Interviewer: The starting design is a 72-residue minibinder against ribosomal silencing factor RsfS from Chloroflexota.

The target sequence is: MERLKETRLFKLEEAEYHLAGGVALDTLELARHIVETIADKKGENVLLLDIQNISILADYFVIGSTTSERQAKAIVAEIKQEMKQTFDVRPLHIEGEPDSGWVLMDYGDVVVHLLTQEMRDYYDLEDLWQDGRTVVRML

The binder starts as: SEAEMTEEEKAALFNKAKNMQMRWLAPAFARIIKKLKKKTATMDGGAAEALTKDVYQKMKNEKEKVLSFFPQ

This is the structural model for those sequences.
Amino acid sequence: MERLKETRLFKLEEAEYHLAGGVALDTLELARHIVETIADKKGENVLLLDIQNISILADYFVIGSTTSERQAKAIVAEIKQEMKQTFDVRPLHIEGEPDSGWVLMDYGDVVVHLLTQEMRDYYDLEDLWQDGRTVVRML
Amino acid sequence: SEAEMTEEEKAALFNKAKNMQMRWLAPAFARIIKKLKKKTATMDGGAAEALTKDVYQKMKNEKEKVLSFFPQ
């Protein structure tokens, strides 16, 4: 089995999306902070997946379940606020809407998936990325 | 016993999810392509071409992985 470097092919050069004032950010620390934010806002079934060795798209997925459109809006807003205040980072891209049952927040090397539990069960996003390593699983 | 969506409702739901994933993949690939262009700008042509082919193959594989979840 060929083992590439400890990081993705491009990651050896830099993590441009997370630099603030020329200081490299720890993407795992950023992902862990997002997990905590979701949990604090009562998101459920929070999962942090390490996909570094199976994908060039990102290093980590954070997947959480929402219980209402209102909660989903609150979680999205809080993630944006916490990422800006703590890391001076903004989302590069947000897809979907709180009322659609699936919101994707693209922080480059960290991607956040917020779904209603029903949509999460239906799509089974975790199965698509099942070769990733579970770092955190919270109920 | 069954909370049933019609086949049409299932297809619409899968298409919506597929479109959302494709809308994310496009800017994600654009960022990868920008990094690739920066990195290869200072490489010799043979090495640059080899890396470019490898990265494009990986992006193709990632797209196929996402699409395999949404077969239509």

How does it sit on the target?

Designer: Every structure and outcome here reflects a prediction of the interface, not a laboratory measurement. The binder's first helix lies across the target's strands, reaching target Tyr122 and Tyr123 at one end and target Phe10 at the other. The second helix passes the target loop containing Ser55, Ile56 and Leu57, and meets target Leu128 and Trp129. Each design is compared with the parent, meaning the best design so far.

Interviewer: What does W24M do, in the first helix?

Designer: Computed binding goes down. In the parent, binder Trp24 rests against target Leu57, Phe61, Leu104, Asp106 and Val111, a mostly hydrophobic patch. With methionine, the binder cannot be placed reliably. A thin, flexible side chain probably covers this surface less well than a broad ring.

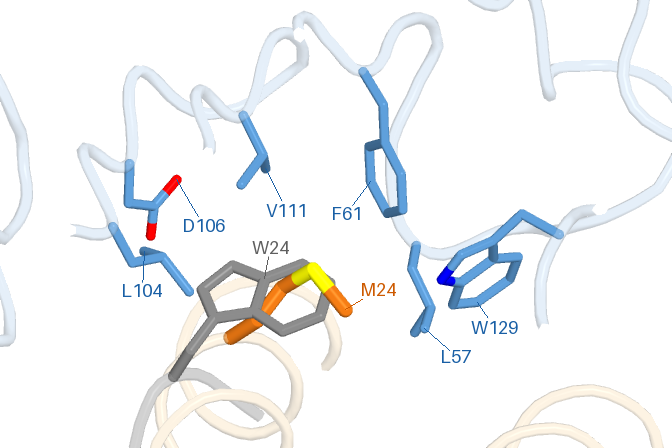
W24M beside target Leu57, Phe61, Leu104 and Val111, with the old side chain gray, the new one orange and target residues blue. Here and below, any dashes link polar atoms that lie close in one sampled model; the text follows the consensus of the predictions, so the two can differ.

Interviewer: And A28W, a turn further along?

Designer: That sends computed binding down sharply. Binder Ala28 only grazes target Leu57, and the tryptophan version has no dependable pose. There may be too little room for a large ring here, though no modelled contact shows a clash.

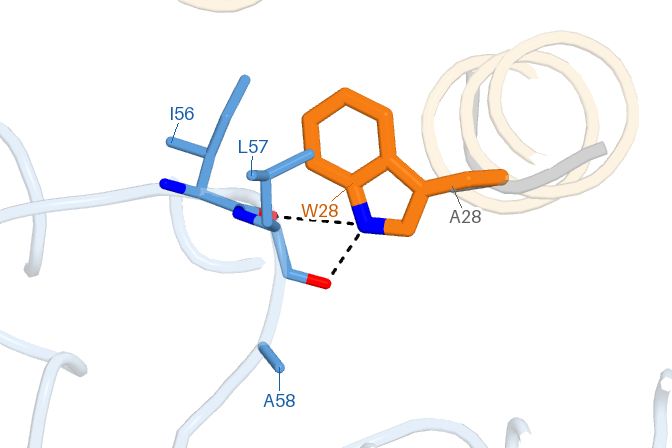
A28W with target Ile56, Leu57 and Ala58.

Interviewer: How does W24L compare with the parent?

Designer: Computed binding goes down, and the binder's placement becomes uncertain. Leucine is hydrophobic, but it is shorter than tryptophan and has no flat face. I infer that greasiness alone is not enough to span the patch from target Leu57 to Val111.

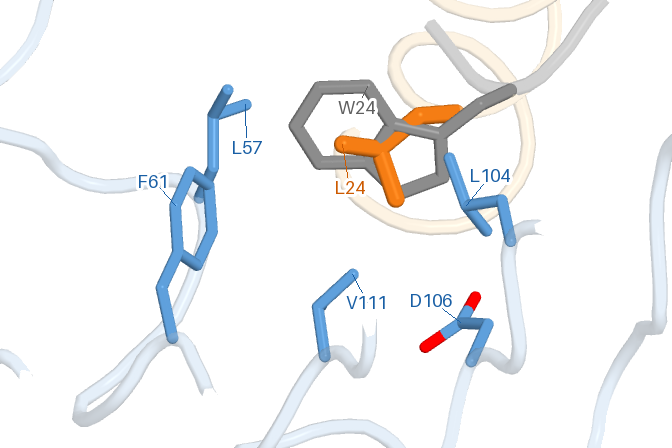
W24L with target Leu57, Phe61, Leu104, Asp106 and Val111.

Interviewer: What about reversing a charge in the first helix with K16E?

Designer: Computed binding stays about level. Binder Lys16 just brushes target Ser100, and glutamate finds no lasting partner. Charge seems to matter little at this peripheral spot, and the parent keeps lysine.

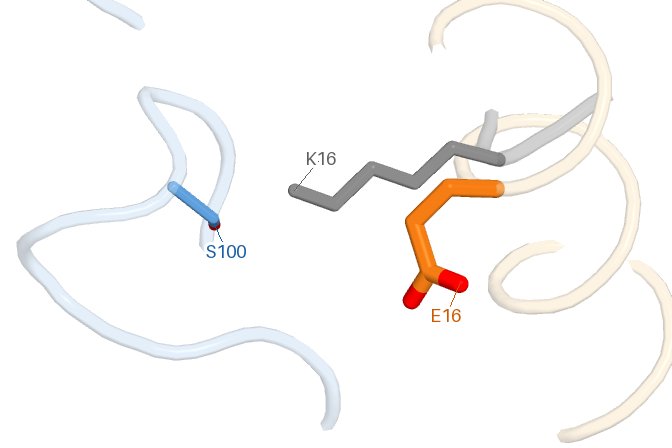
K16E with target Ser100.

Interviewer: M20I puts a branched side chain in that helix. What follows?

Designer: There is no real change in computed binding. Binder Met20 lies against target Glu95 and Trp102, while isoleucine meets target Gly96, Trp102 and Leu104. Binder Phe14 also gains a backbone hydrogen bond to target Tyr123. Either hydrophobic side chain appears to serve, and methionine stays.

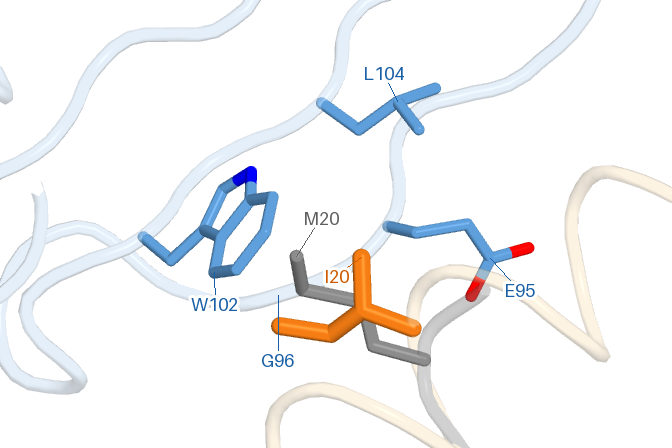
M20I with target Glu95, Gly96, Trp102 and Leu104.

Interviewer: And K39R, toward the end of that helix?

Designer: Computed binding holds steady, so the swap is left out. Binder Lys39 touches target Phe10 and forms a salt bridge with target Glu13. Arginine only skims target Leu9, and binder Lys65 loses touch with target Trp129. Those lost contacts apparently contribute little.

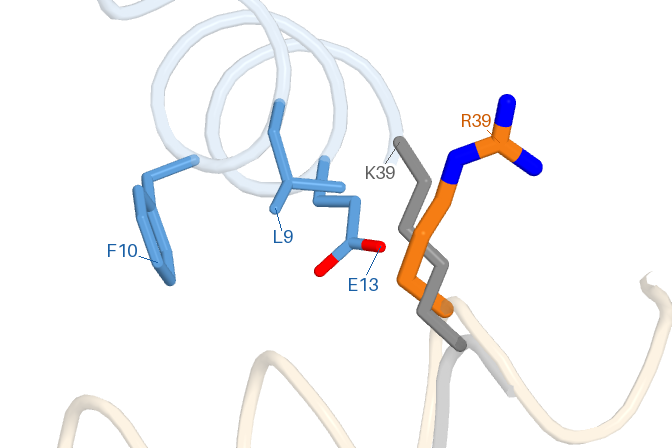
K39R with target Leu9, Phe10 and Glu13.

Interviewer: What happens with E62R, in the second helix?

Designer: It brings computed binding down. Binder Glu62 hydrogen-bonds to target Ser55 and the backbone of target Ile56, and leans on target Leu57. Arginine's bulky, positive tip may fit this loop poorly, but without a trustworthy pose the cause is unclear. The starting design remains the parent.

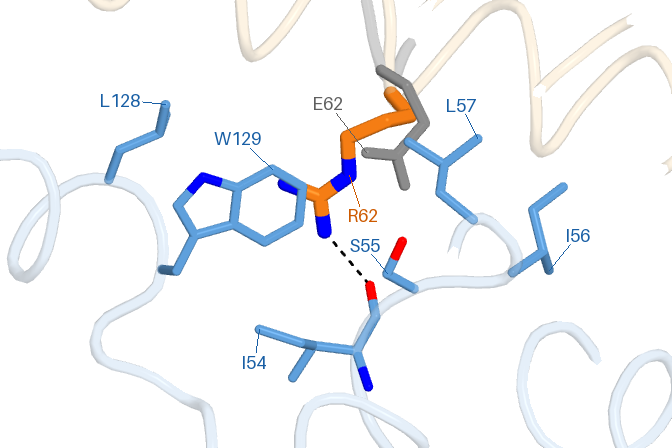
E62R with target Ile54, Ser55, Ile56 and Leu57.

Interviewer: What about E2L, in the binder's opening loop?

Designer: Computed binding goes up by a large margin. Binder Glu2 has no stable contact, whereas leucine settles against target Glu118, Met119 and Tyr122 and makes a backbone hydrogen bond to that glutamate. Binder Leu13 gives up its backbone hydrogen bond to target Tyr123. Leucine plausibly covers nonpolar surface on this target helix, where a negative side chain would be unwelcome beside Glu118. This design becomes the parent.

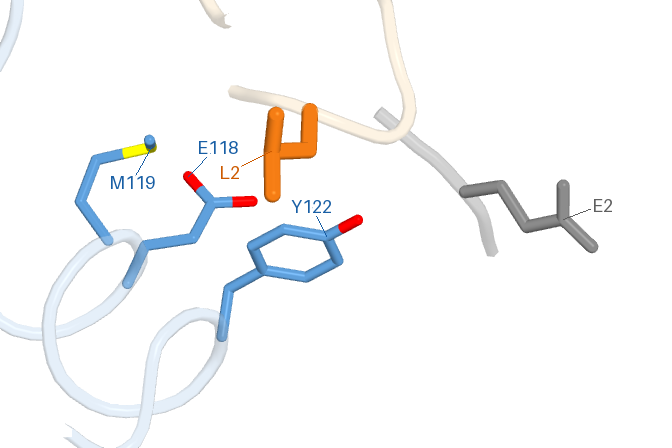
E2L with target Glu118, Met119 and Tyr122, the old binder overlaid on the new pose.

Interviewer: And S1R, right next door?

Designer: Computed binding goes down, so serine stays. Binder Ser1 lightly touches target Glu118, and arginine makes a backbone hydrogen bond to it. Far away, binder Lys38 gains a salt bridge with target Glu16, while binder Lys35 comes off target Phe10. These mixed changes do not explain the drop.

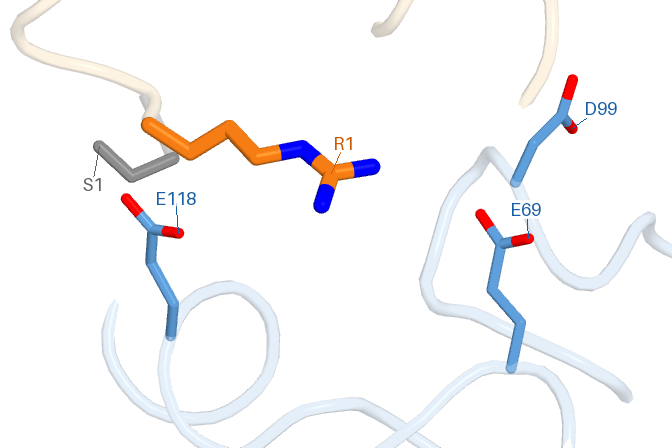
S1R with target Glu69, Asp99 and Glu118.

Interviewer: Back in the first helix, how does A17H fare?

Designer: It drives computed binding up strongly. In the parent, binder Ala17 scarcely reaches target Trp102 and Tyr123. Histidine fits against both, along with target Ser100 and Met119, and hydrogen-bonds to Tyr123 and the Ser100 backbone. Binder Met20 also picks up target Val103 and Leu104, while binder Glu62 stops packing against target Ile56. The ring likely fills space that alanine leaves empty while finding partners for its polar atoms. The parent now carries E2L and A17H.

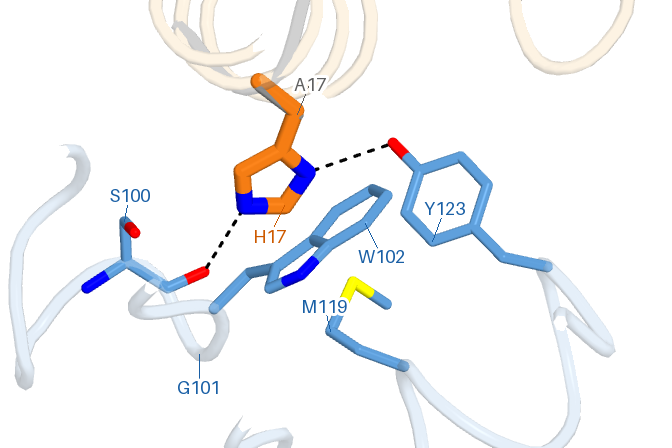
A17H with target Ser100, Trp102, Met119 and Tyr123.

Interviewer: What does F69I do in the binder's tail?

Designer: Computed binding goes up. Binder Phe69 contacts target Trp102, Tyr123, Leu125 and Leu128. Isoleucine keeps all but Leu125, and binder Val66 now reaches target Trp129. Perhaps the smaller hydrophobic side chain lets the end of the second helix sit closer. F69I joins E2L and A17H in the parent.

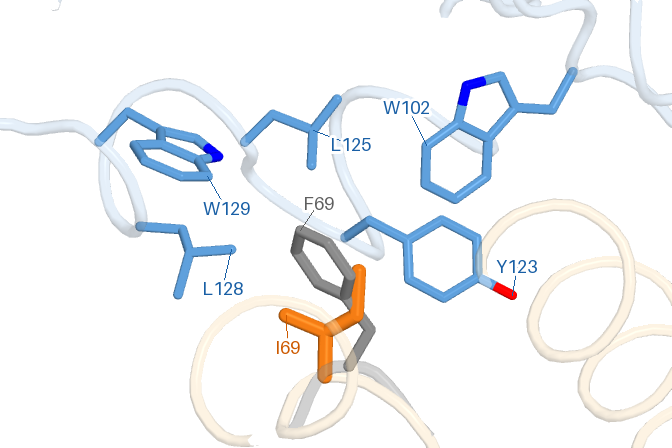
F69I with target Trp102, Tyr123, Leu125, Leu128 and Trp129.

Interviewer: How about K35Y, in the first helix?

Designer: Computed binding is essentially unchanged. Binder Lys35 lies on target Leu12, and tyrosine lies on target Leu9 and Phe10. Binder Glu62 regains its packing with target Ile56, but binder Ile32 loses target Leu57. It looks like an even trade, and the swap is not kept.

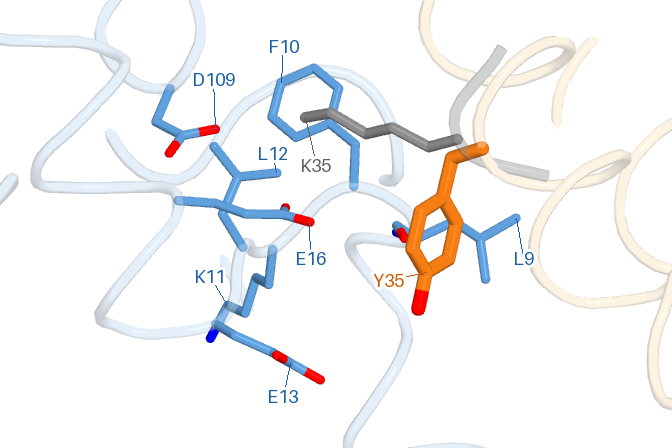
K35Y with target Leu9, Phe10 and Leu12.

Interviewer: And K35M at the same position?

Designer: Again computed binding hardly moves. Methionine exchanges target Leu12 for Phe10, Glu13 and Tyr17, and binder Lys39 gains target Leu9. This part of the target seems to accommodate quite different side chains without rewarding them. Lysine stays.

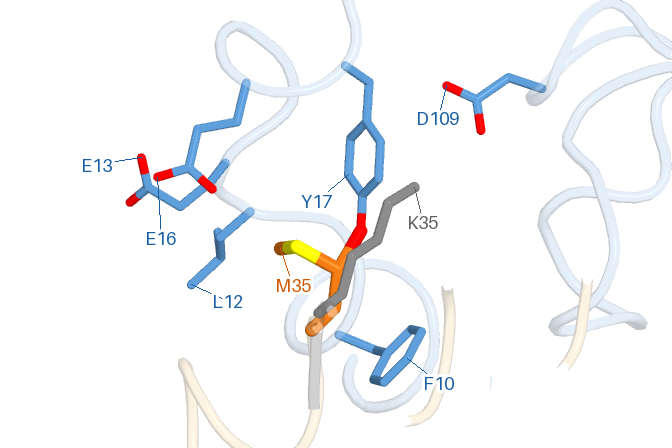
K35M with target Phe10, Leu12, Glu13 and Tyr17.

Interviewer: What comes of E62S?

Designer: Computed binding remains about the same. Serine still touches target Leu57 but lacks glutamate's hydrogen bonds to target Ser55 and Ile56, and binder Ile32 slips off target Leu57. Those bonds therefore look dispensable in this parent, which is retained.

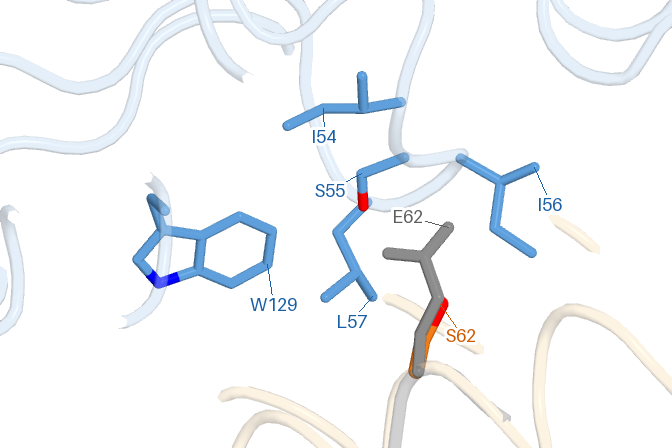
E62S with target Ser55, Ile56 and Leu57.

Interviewer: And E62K?

Designer: It leaves computed binding roughly where it is, so glutamate stays. Lysine lies along target Ser55, Leu57 and Trp129, and replaces the old hydrogen bonds with one to the backbone of target Ile54. It also forms a salt bridge with target Glu6, which binder Lys58 now touches. Positive charge alone is thus unlikely to explain E62R. Arginine's shape could matter, or the earlier parent could be less forgiving.

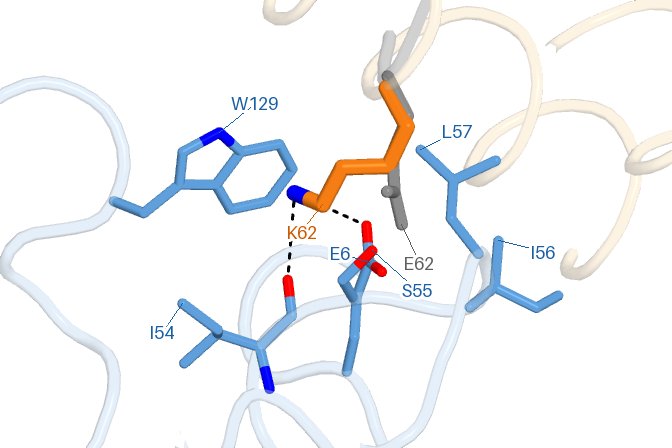
E62K with target Glu6, Ile54, Ser55, Leu57 and Trp129.

Interviewer: D54E lengthens a side chain in the second helix. With what result?

Designer: Computed binding is flat. Binder Asp54 has no consistent contact, and glutamate comes near target Glu2, a like charge. That offers no attraction, yet carries no evident cost. The parent is unchanged.

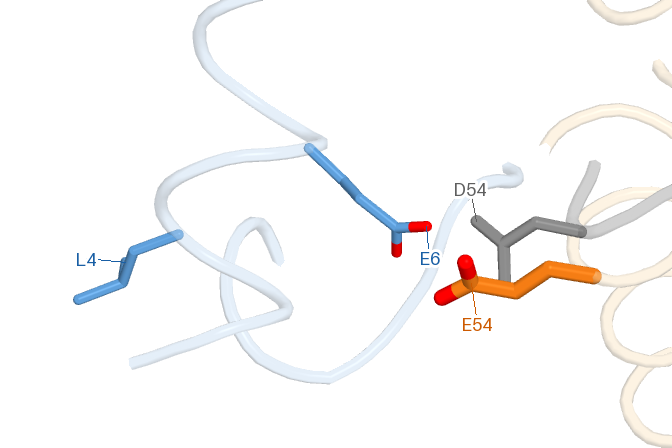
D54E with target Leu4 and Glu6.

Interviewer: What about K58I, a turn along?

Designer: It makes little difference to computed binding. Isoleucine keeps lysine's contact with target Ile56 and adds target Arg3. Binder Leu36 gains target Phe10, but binder Met59 loses target Ile56, and binder Asp54 approaches the similarly charged target Glu6. Gains and losses may cancel, and lysine is retained.

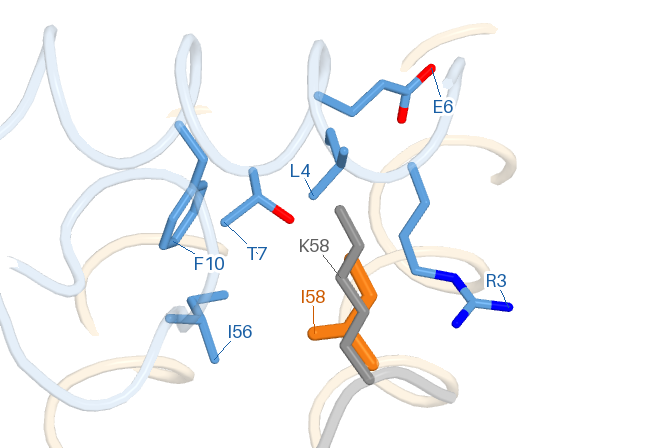
K58I with target Arg3, Glu6, Phe10 and Ile56.

Interviewer: How does W24Y turn out?

Designer: Computed binding is comparable to the parent's, and tryptophan stays. Tyrosine keeps target Leu57, Leu104, Asp106 and Val111 but misses Phe61. Binder Ile32 loses target Leu57, and binder Glu62 loses its hydrogen bond to the target Ile56 backbone. Set beside methionine and leucine, this suggests that an aromatic ring suits the patch. Those swaps have an earlier parent, however, so the comparison is imperfect.

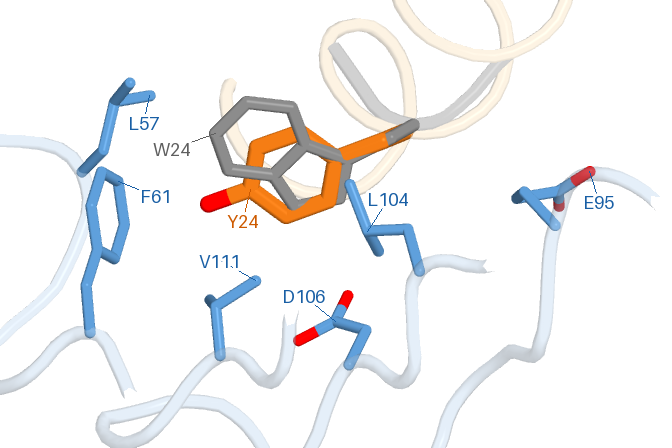
W24Y with target Leu57, Phe61, Leu104, Asp106 and Val111.

Interviewer: Which design ranks highest overall?

Designer: The one carrying E2L, A17H and F69I, whose computed binding is far above the starting design's.

Its sequence is: SLAEMTEEEKAALFNKHKNMQMRWLAPAFARIIKKLKKKTATMDGGAAEALTKDVYQKMKNEKEKVLSIFPQ

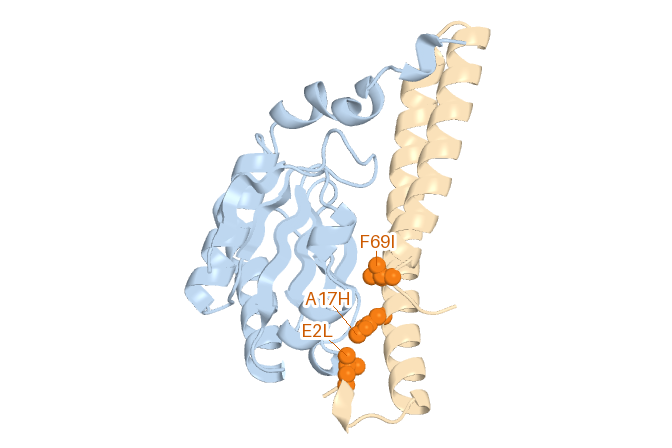
The whole final complex, with the target pale blue, the binder pale orange and side chains that differ from the start as orange spheres.

Interviewer: So what does this target want from a binder?

Designer: The predictions favor close coverage of the surface around target Trp102, Met119, Tyr122 and Tyr123. On the binder, that means hydrophobic leucine at position 2, a histidine ring that both packs and hydrogen-bonds at 17, and isoleucine in preference to phenylalanine at 69. They also favor an aromatic side chain, tryptophan or tyrosine, at binder position 24, over target Leu57, Leu104 and Val111. Binder position 20 accepts methionine or isoleucine, and the swaps at 16, 35, 39, 54 and 58 make little difference, even when they add contacts.

The binder choices to avoid, as modelled, are methionine or leucine at 24, a bulky tryptophan in place of the small alanine at 28, and arginine at 1. Arginine at 62 is also disfavored in the starting design, although serine and lysine are tolerated there once Leu2, His17 and Ile69 are in place.